Shaping a minibinder against a CoA-binding protein

The starting design is a 79-residue minibinder that rests its third and fourth helices against a mostly helical surface of the target, a CoA-binding protein from an Elusimicrobiota bacterium. Every structure and binding effect described here is computed rather than measured.

Target sequence: MSESCRLSGSGAPEDAVARVLALKTFAVVGCSPKPERPAHYVAAYLKENGYRIVPVNPGQKEILGETCYPNVEAIPFPVDVVVVFRRPEEALEPILAAIAKKAKAVWLQDGITHPVGEEMARQAGLIVVSDDCLMRRHSRAAKPR

Starting binder sequence: DRELEEMERELRRRYRRYFSRRDLRRLVRFYRYIYRRKGGRTARLFFRASEKVEPRQFYRLARRLPEDFGITLEELEAA

In silico complex, binder last:
Amino acid sequence: MSESCRLSGSGAPEDAVARVLALKTFAVVGCSPKPERPAHYVAAYLKENGYRIVPVNPGQKEILGETCYPNVEAIPFPVDVVVVFRRPEEALEPILAAIAKKAKAVWLQDGITHPVGEEMARQAGLIVVSDDCLMRRHSRAAKPR
Amino acid sequence: DRELEEMERELRRRYRRYFSRRDLRRLVRFYRYIYRRKGGRTARLFFRASEKVEPRQFYRLARRLPEDFGITLEELEAA
């Protein structure tokens, strides 16, 4: 899997990524309790770096020491970013939930795209990033050591 | 089903001026399919999200959605 960021003009602009990384509360849809899964360790990375993580997984009550909700709309407070760890054919629902929750952004992780849903989110005013990794982009922005 | 009927009425009222009669019927059938096969929660999310999208752009996007739910256009129009 390539780790290169999308270039300006052919994909998500760097300023869109920077705007997302400046936000605070991240709902992680498809968050996993298994530490070896990206849907766990990306969330863990964000929590360790000062972000508020809200796991979303219908089969879990708690992940990473945080209350886990069955869906985005069940979260009883505003969220800034909805992060999607779902196969592309299952990504529409969490995108719709991000729009309905009035999130500021939706982020589809590595290998995940949904062109129709992505465009709906953009038309609704959300920042959209797809097929990219929050952990990789954050570590790059924090000046690799 | 009272919730479904209310949703269909509201959908028609909101979109009648933006879609042809045929396209509006197709959109209503798709909402009905979502409600019956995926549940009221998913149908409500779809409706609420559609309220946040400019109607002409929603028209263009909505024509592509049946395939995303695994429904061919033939299946949708036959229903």

From binder helix 3, L45, F46 and A49 cover the target's nonpolar L96, A97 and I99, while R41 forms salt bridges with target E73 and E93. From binder helix 4, F58, L61 and L65 gather around target M120. Each mutant is made from, and compared with, the current lead, meaning the best design so far.

True or false: R64E, L65Y and D68E together weaken predicted binding to the target?

Result: True, it becomes much weaker. In the starting binder, R64 touches target V116, L65 sits against target L92, V116 and M120, and D68 hydrogen-bonds to target H114. The mutant has no reliable modelled placement, and the effects of reversing a charge and enlarging two side chains cannot be separated here.

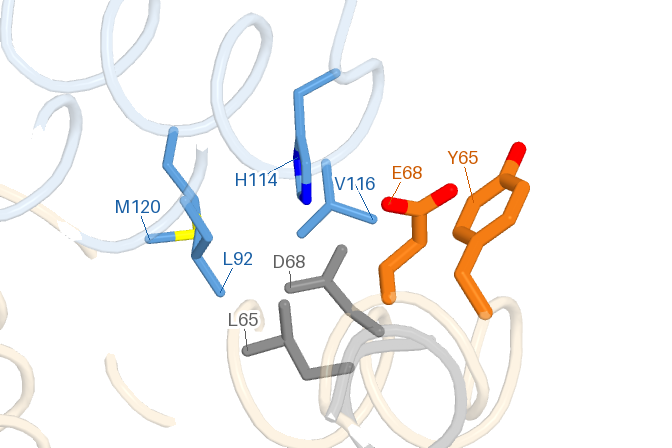
Binder edits D68E and L65Y, with old side chains in gray, new ones in orange, and target L92, H114, V116 and M120 in blue. Here and below, any dashes link polar atoms that lie close in one sampled model; the discussion ignores those that don't recur across predictions.

What is your best estimate: does L61A strengthen, weaken or preserve binding?

Result: Weakens it greatly, by this estimate. Binder L61 lies against target E119 and M120, and with alanine there the model finds no convincing bound arrangement. A lone methyl group probably cannot cover the surface that leucine reaches.

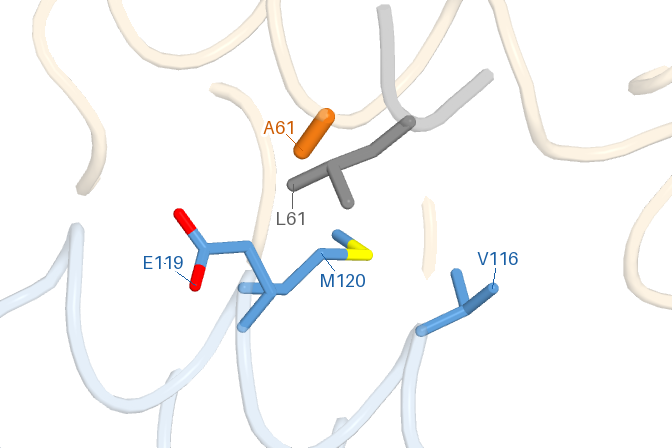
Binder edit L61A beside target V116, E119 and M120.

Could D68Y weaken the interaction with the target?

Result: Unlikely; it is predicted to stay similar, and the edit is not kept. Tyrosine gives up the hydrogen bond to target H114 but still touches that residue and also reaches target V116. The added packing may offset the lost bond.

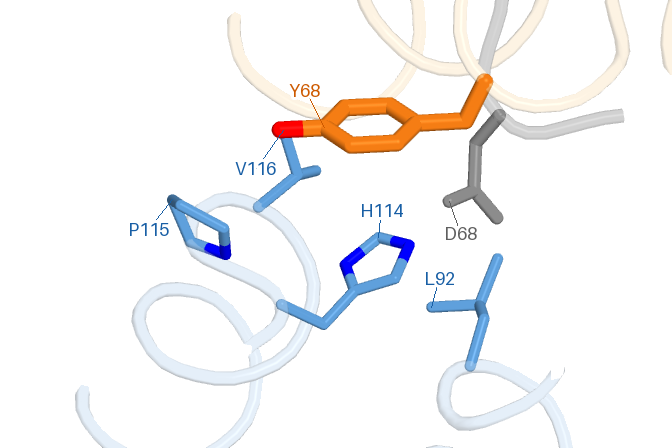
Binder edit D68Y near target L92, H114, P115 and V116.

True or false: F58D makes the design a weaker binder in the model?

Result: True, predicted binding falls sharply. The binder's phenylalanine rests on target M120, whereas the aspartate mutant cannot be placed with confidence. A short, charged side chain is costly to take out of water and is probably a poor partner for methionine.

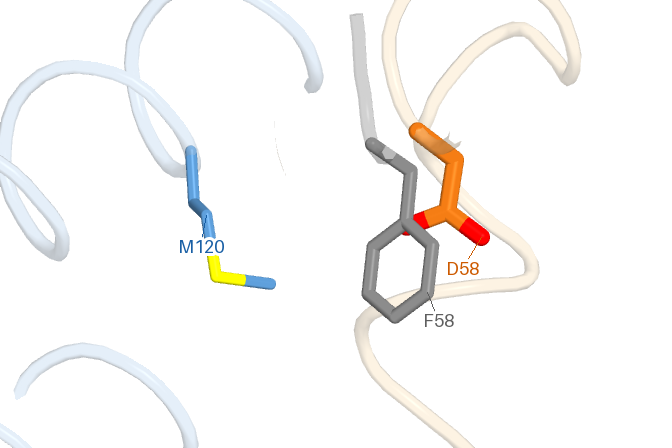
Binder edit F58D beside target M120.

Would you estimate that L65Q strengthens, weakens or preserves binding?

Result: Weakens it severely, by this estimate. Binder L65 spans target L92, V116 and M120, and no dependable complex emerges with glutamine. The two side chains are similar in bulk, which suggests that this greasy patch does not welcome a polar amide.

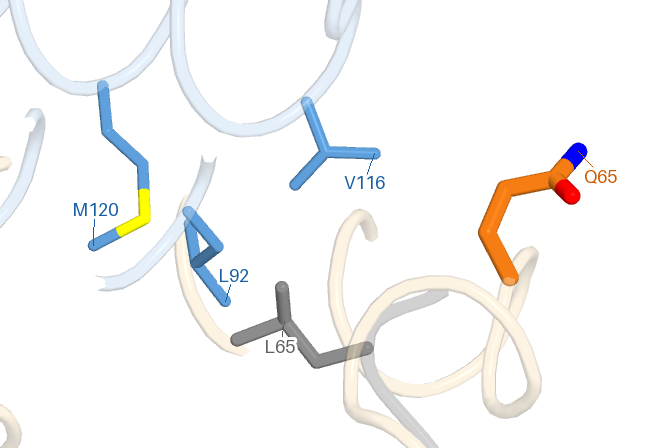
Binder edit L65Q, overlaid on the earlier design's pose, with target L92, V116 and M120.

Could K52R loosen the binder's hold on the target?

Result: Unlikely; it is predicted to strengthen it, and this mutant becomes the current lead. The lysine on helix 3 touches target I99 and A124 but lies near the like charge of target K102. Arginine hydrogen-bonds to the backbone of target I99 and A124 and lies against I99 and K102. Since the charge is unchanged, the gain plausibly comes from arginine's broad head group, which can donate hydrogen bonds in several directions.

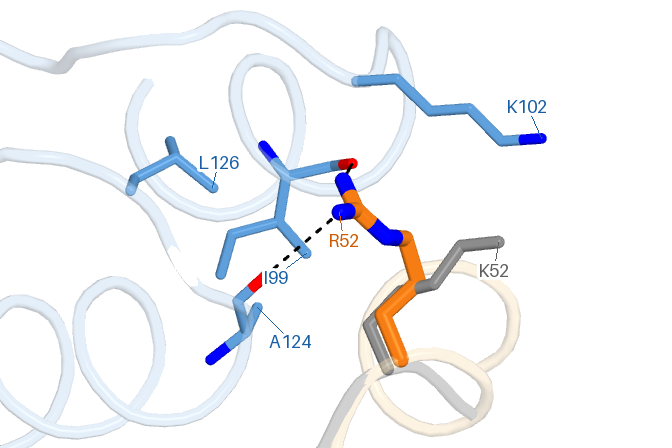
Binder edit K52R among target I99, K102, A124 and L126.

True or false: R41K lowers predicted affinity?

Result: True, it drops. Lysine retains the salt bridges to target E73 and E93, but its packing shifts from target N71 and E93 to E73. Charge alone seems insufficient here, and arginine's reach and flat head may fit better.

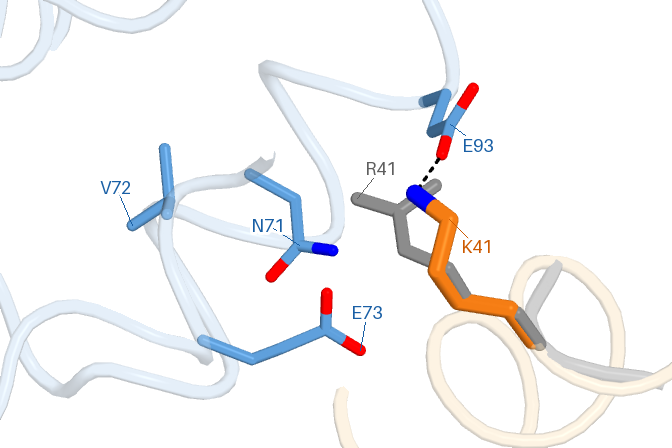
Binder edit R41K near target N71, V72, E73 and E93.

By your best estimate, does L45K strengthen, weaken or preserve binding?

Result: Weakens it greatly, by this estimate. Binder L45 touches target E73 and A97. Lysine keeps those contacts, reaches target L96 and forms salt bridges with target E73 and E93, but binder R41 loses its own bridge to E93 and its contact with target N71. The new charge may compete with R41 while sitting too close to nonpolar surface.

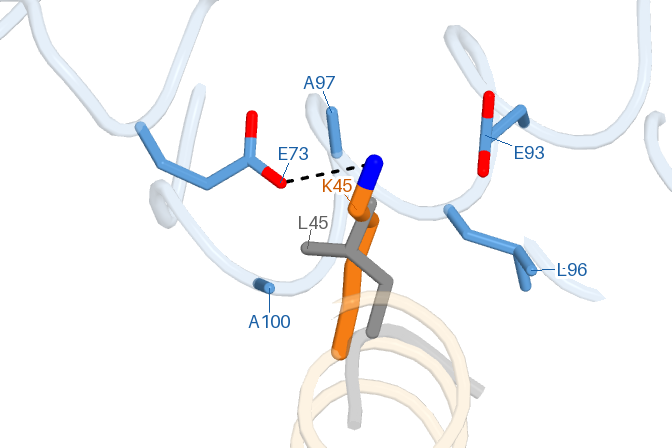
Binder edit L45K with target E73, E93, L96, A97 and A100.

Could Q57T weaken the interaction?

Result: Unlikely; the prediction is stronger binding, so Q57T joins K52R in the current lead. On helix 4, glutamine only grazes target Q123, while the shorter, branched threonine settles against it. Elsewhere, binder T42 gains a hydrogen bond to target E93 and binder F46 reaches target L92, though binder L45 leaves target E73. The benefit may come partly from a small reseating of the binder.

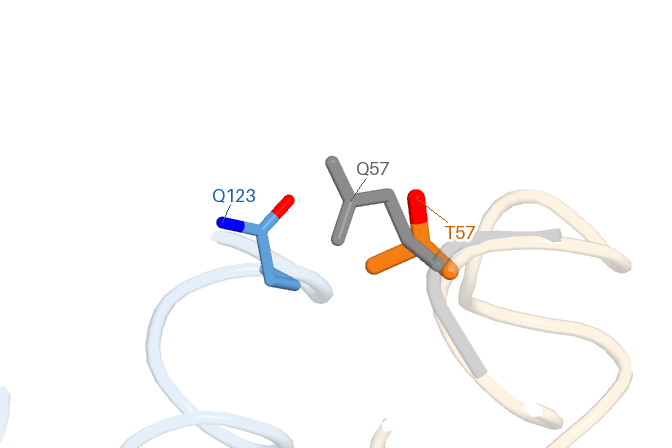
Binder edit Q57T beside target Q123.

True or false: combining L45N, F46R and R52K weakens predicted binding?

Result: True, by a wide margin. In the current lead, L45 and F46 cover target L92, L96 and A97, and R52 bonds to the target backbone. The mutant has no trustworthy docked position. It undoes an earlier gain and brings polar groups to a nonpolar patch, and both probably contribute.

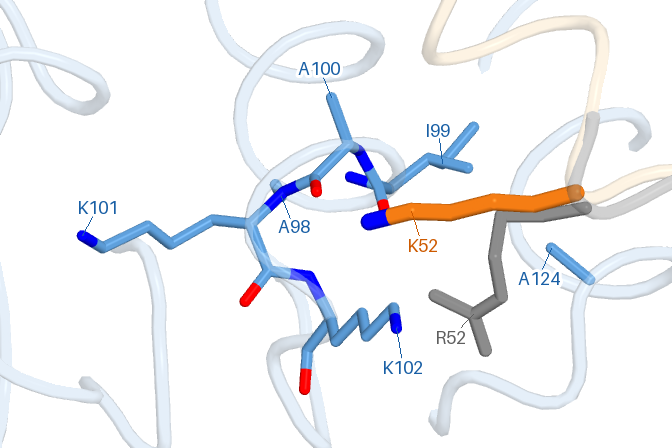
Binder edit R52K, overlaid on the earlier design's pose, with target A98 through K102 and A124.

Do you expect A49G, R64Y and L65E together to strengthen, weaken or preserve binding?

Result: Weaken it greatly, by this estimate. Binder A49 nestles against target L96 and I99, R64 meets target V116, and L65 meets target L92 and V116. Where the mutant sits is uncertain. Glutamate at 65 is a likely liability given L65Q, though glycine may also loosen helix 3, and no edit is isolated.

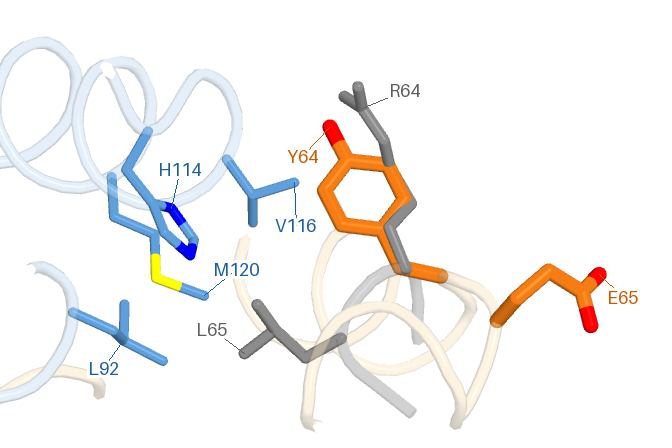
Binder edits L65E and R64Y, overlaid on the earlier design's pose, with target L92, H114, V116 and M120.

Could R41Y, L65I and F69L together weaken the interaction?

Result: Yes, they are predicted to weaken it. Binder Y41 touches target N71 and E73 but cannot form arginine's salt bridges. Binder I65 keeps leucine's contacts and adds target M120, while position 69 loses its faint touch on target L92. The missing salt bridges are a plausible cause, but the other edits may share in it.

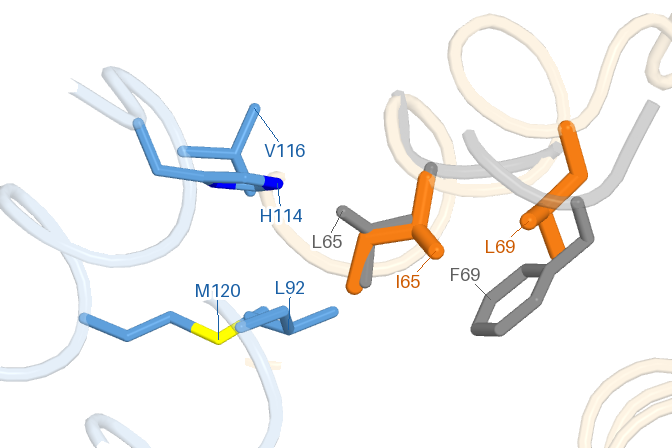
Binder edits L65I and F69L near target L92, H114, V116 and M120.

True or false: L65Y alone reduces predicted affinity?

Result: True, and the loss is large. Leucine touches target L92 and V116, whereas tyrosine keeps only V116. Binder R64 also leaves target V116, and binder D68 loses its hydrogen bond to target H114. Despite some new packing nearby, the bulky, polar-tipped ring appears to fit this site badly.

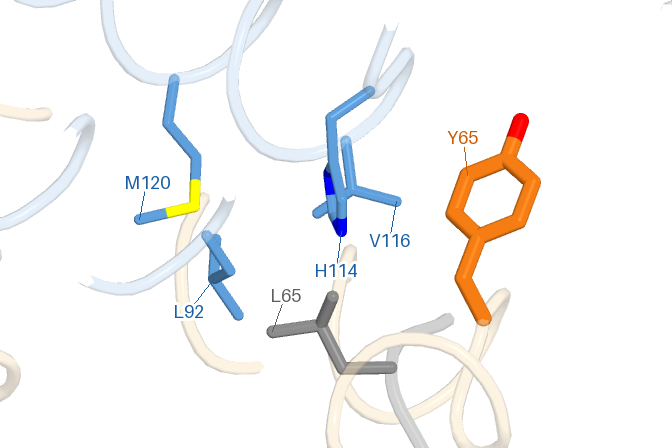
Binder edit L65Y with target L92, H114, V116 and M120.

What is your estimate for F58M: stronger, weaker or unchanged binding?

Result: Much weaker, by this estimate. Methionine fails to hold the ring's contact with target M120, and binder T42 comes away from target E93. Taken with F58D, this suggests that the position needs phenylalanine's broad, rigid shape as well as its nonpolar character.

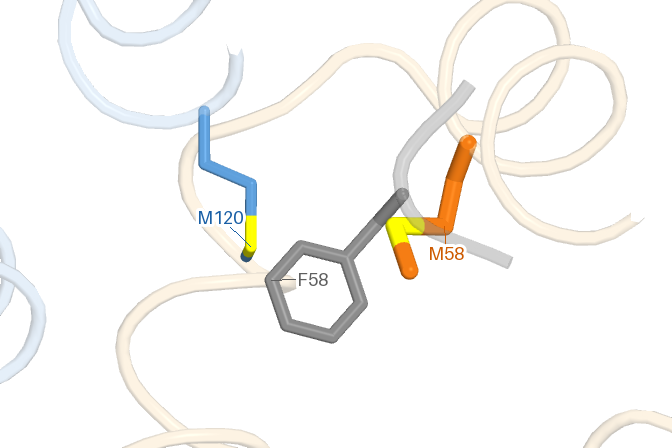
Binder edit F58M beside target M120.

Could V53I, R63L and F69E together weaken binding?

Result: Unlikely; they are predicted to strengthen it, and all three enter the current lead. In the binder's loop, the larger I53 keeps target Q123 and A124 and extends to M120. Binder F69 only brushes target L92, while E69 rests against it and hydrogen-bonds to target H114, taking over from binder D68. Position 63 has no lasting target contact either way. The changes at 53 and 69 offer the likeliest explanations, though neither is tested alone.

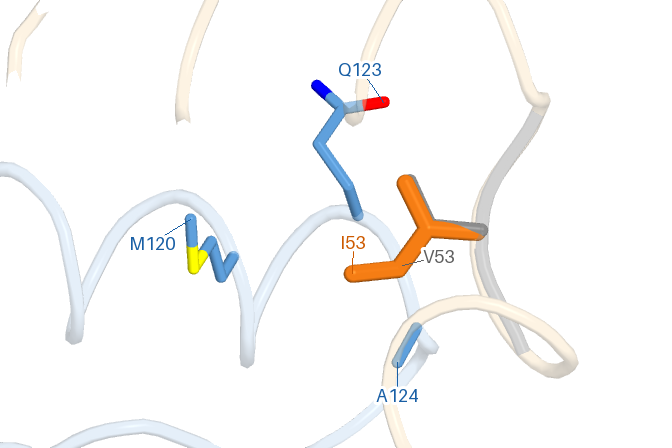
Binder edit V53I near target M120, Q123 and A124.

True or false: A49N, I53W and E69Q together give a weaker predicted binder?

Result: True, far weaker. Binder N49 trades alanine's packing against target L96 for hydrogen bonds to the backbone of target L96 and A100, and binder W53 adds one to the backbone of target M120. However, binder Q69 loses target L92 and H114, and binder T42 loses its bond to target E93. The bulkier residues at 49 and 53 may disturb the wider fit more than their new bonds repay.

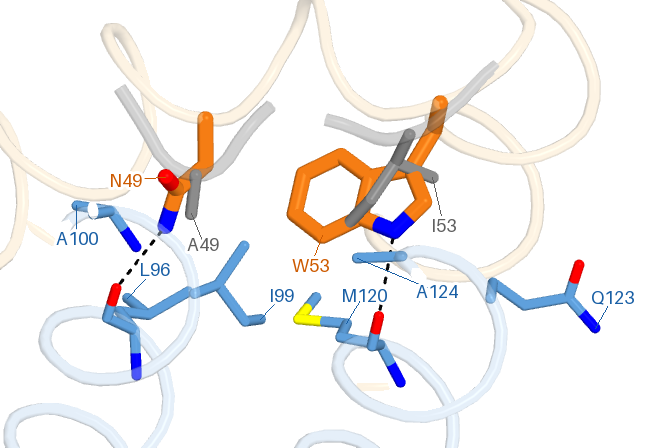
Binder edits I53W and A49N with target L96, I99, A100, M120, Q123 and A124.

Would you estimate that T42S, R52A and L61K together strengthen, weaken or preserve binding?

Result: They weaken it heavily, by this estimate. Binder S42 retains the hydrogen bond to target E93, but A52 lacks arginine's bonds to the target backbone, and K61 touches target E119 without covering M120. The earlier single edits at 52 and 61 make both positions likely contributors.

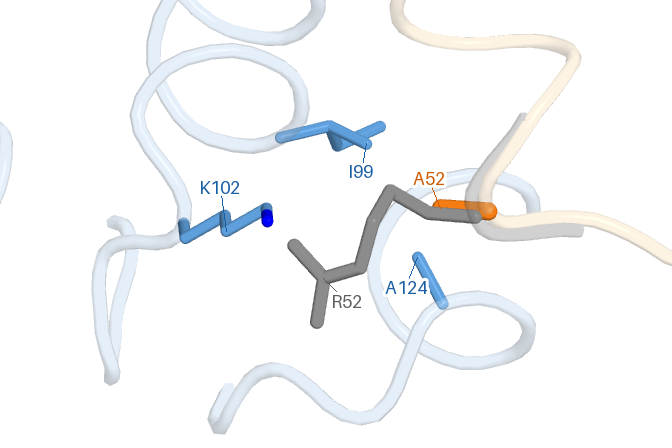
Binder edit R52A beside target I99, K102 and A124.

Could T42L, R48A and P66L together weaken the interaction?

Result: Unlikely; they are expected to strengthen it, and all three join the current lead. Binder L42 stays against target E93 without threonine's hydrogen bond, A48 only skims target A100 where arginine rested on it, and position 66 remains clear of the target. Binder F46 gains target M120, while binder E69 loses target H114. These contacts do not readily explain the gain. Replacing proline may steady helix 4, but that edit is not isolated.

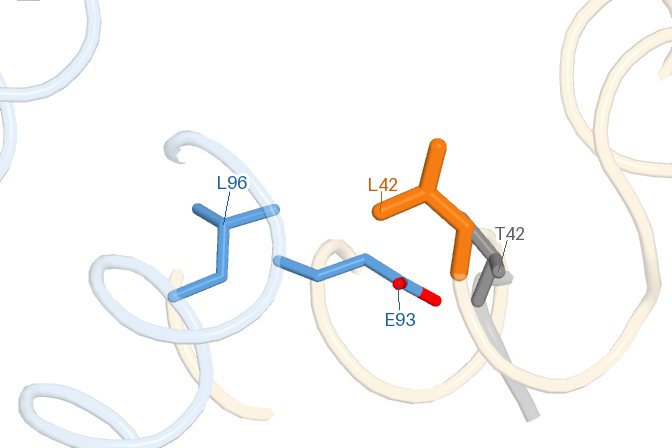
Binder edit T42L near target E93 and L96.

True or false: R64I weakens predicted binding?

Result: False; predicted binding barely shifts, and the current lead keeps R64. Both side chains lie against target V116, suggesting that this contact uses their hydrocarbon portions and needs no positive charge.

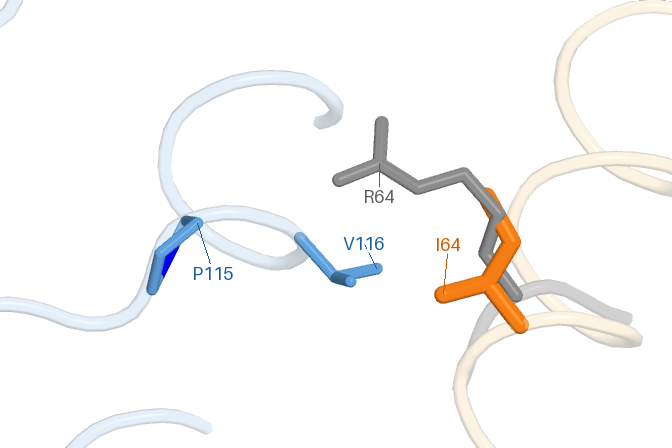
Binder edit R64I beside target P115 and V116.

The best design overall carries T42L, R48A, K52R, V53I, Q57T, R63L, P66L and F69E. It is predicted to bind far better than the starting design, with a confidently modelled interface.

Final binder sequence: DRELEEMERELRRRYRRYFSRRDLRRLVRFYRYIYRRKGGRLARLFFAASERIEPRTFYRLALRLLEDEGITLEELEAA

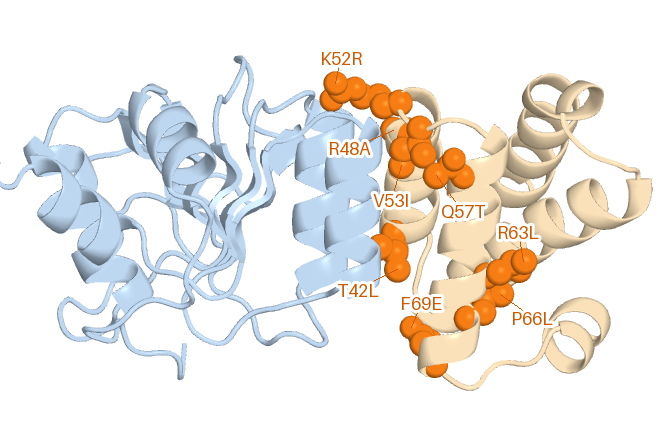
The whole final complex, with the target in pale blue, the binder in pale orange, and side chains that differ from the start as orange spheres.

What does this target want from a binder? The predictions favor a closely fitted nonpolar center. On binder helix 4, that means phenylalanine at 58 and leucines at 61 and 65, covering target M120, V116 and L92. On helix 3, binder L45, F46 and a small A49 surround target L96, although the evidence for 46 and 49 comes only from combined edits.

Around that center, the predictions favor arginine at binder 41 for target E73 and E93, arginine at 52 for the target backbone at I99 and A124, and threonine at 57 against target Q123. Binder L42, I53, L66 and E69 are supported only as parts of groups, while 64 tolerates isoleucine and 68 tolerates tyrosine. The predictions argue against putting charged or polar groups in the center, shrinking L61, placing tyrosine at 65, giving up the ring at 58, or using lysine in place of arginine at 41 or 52.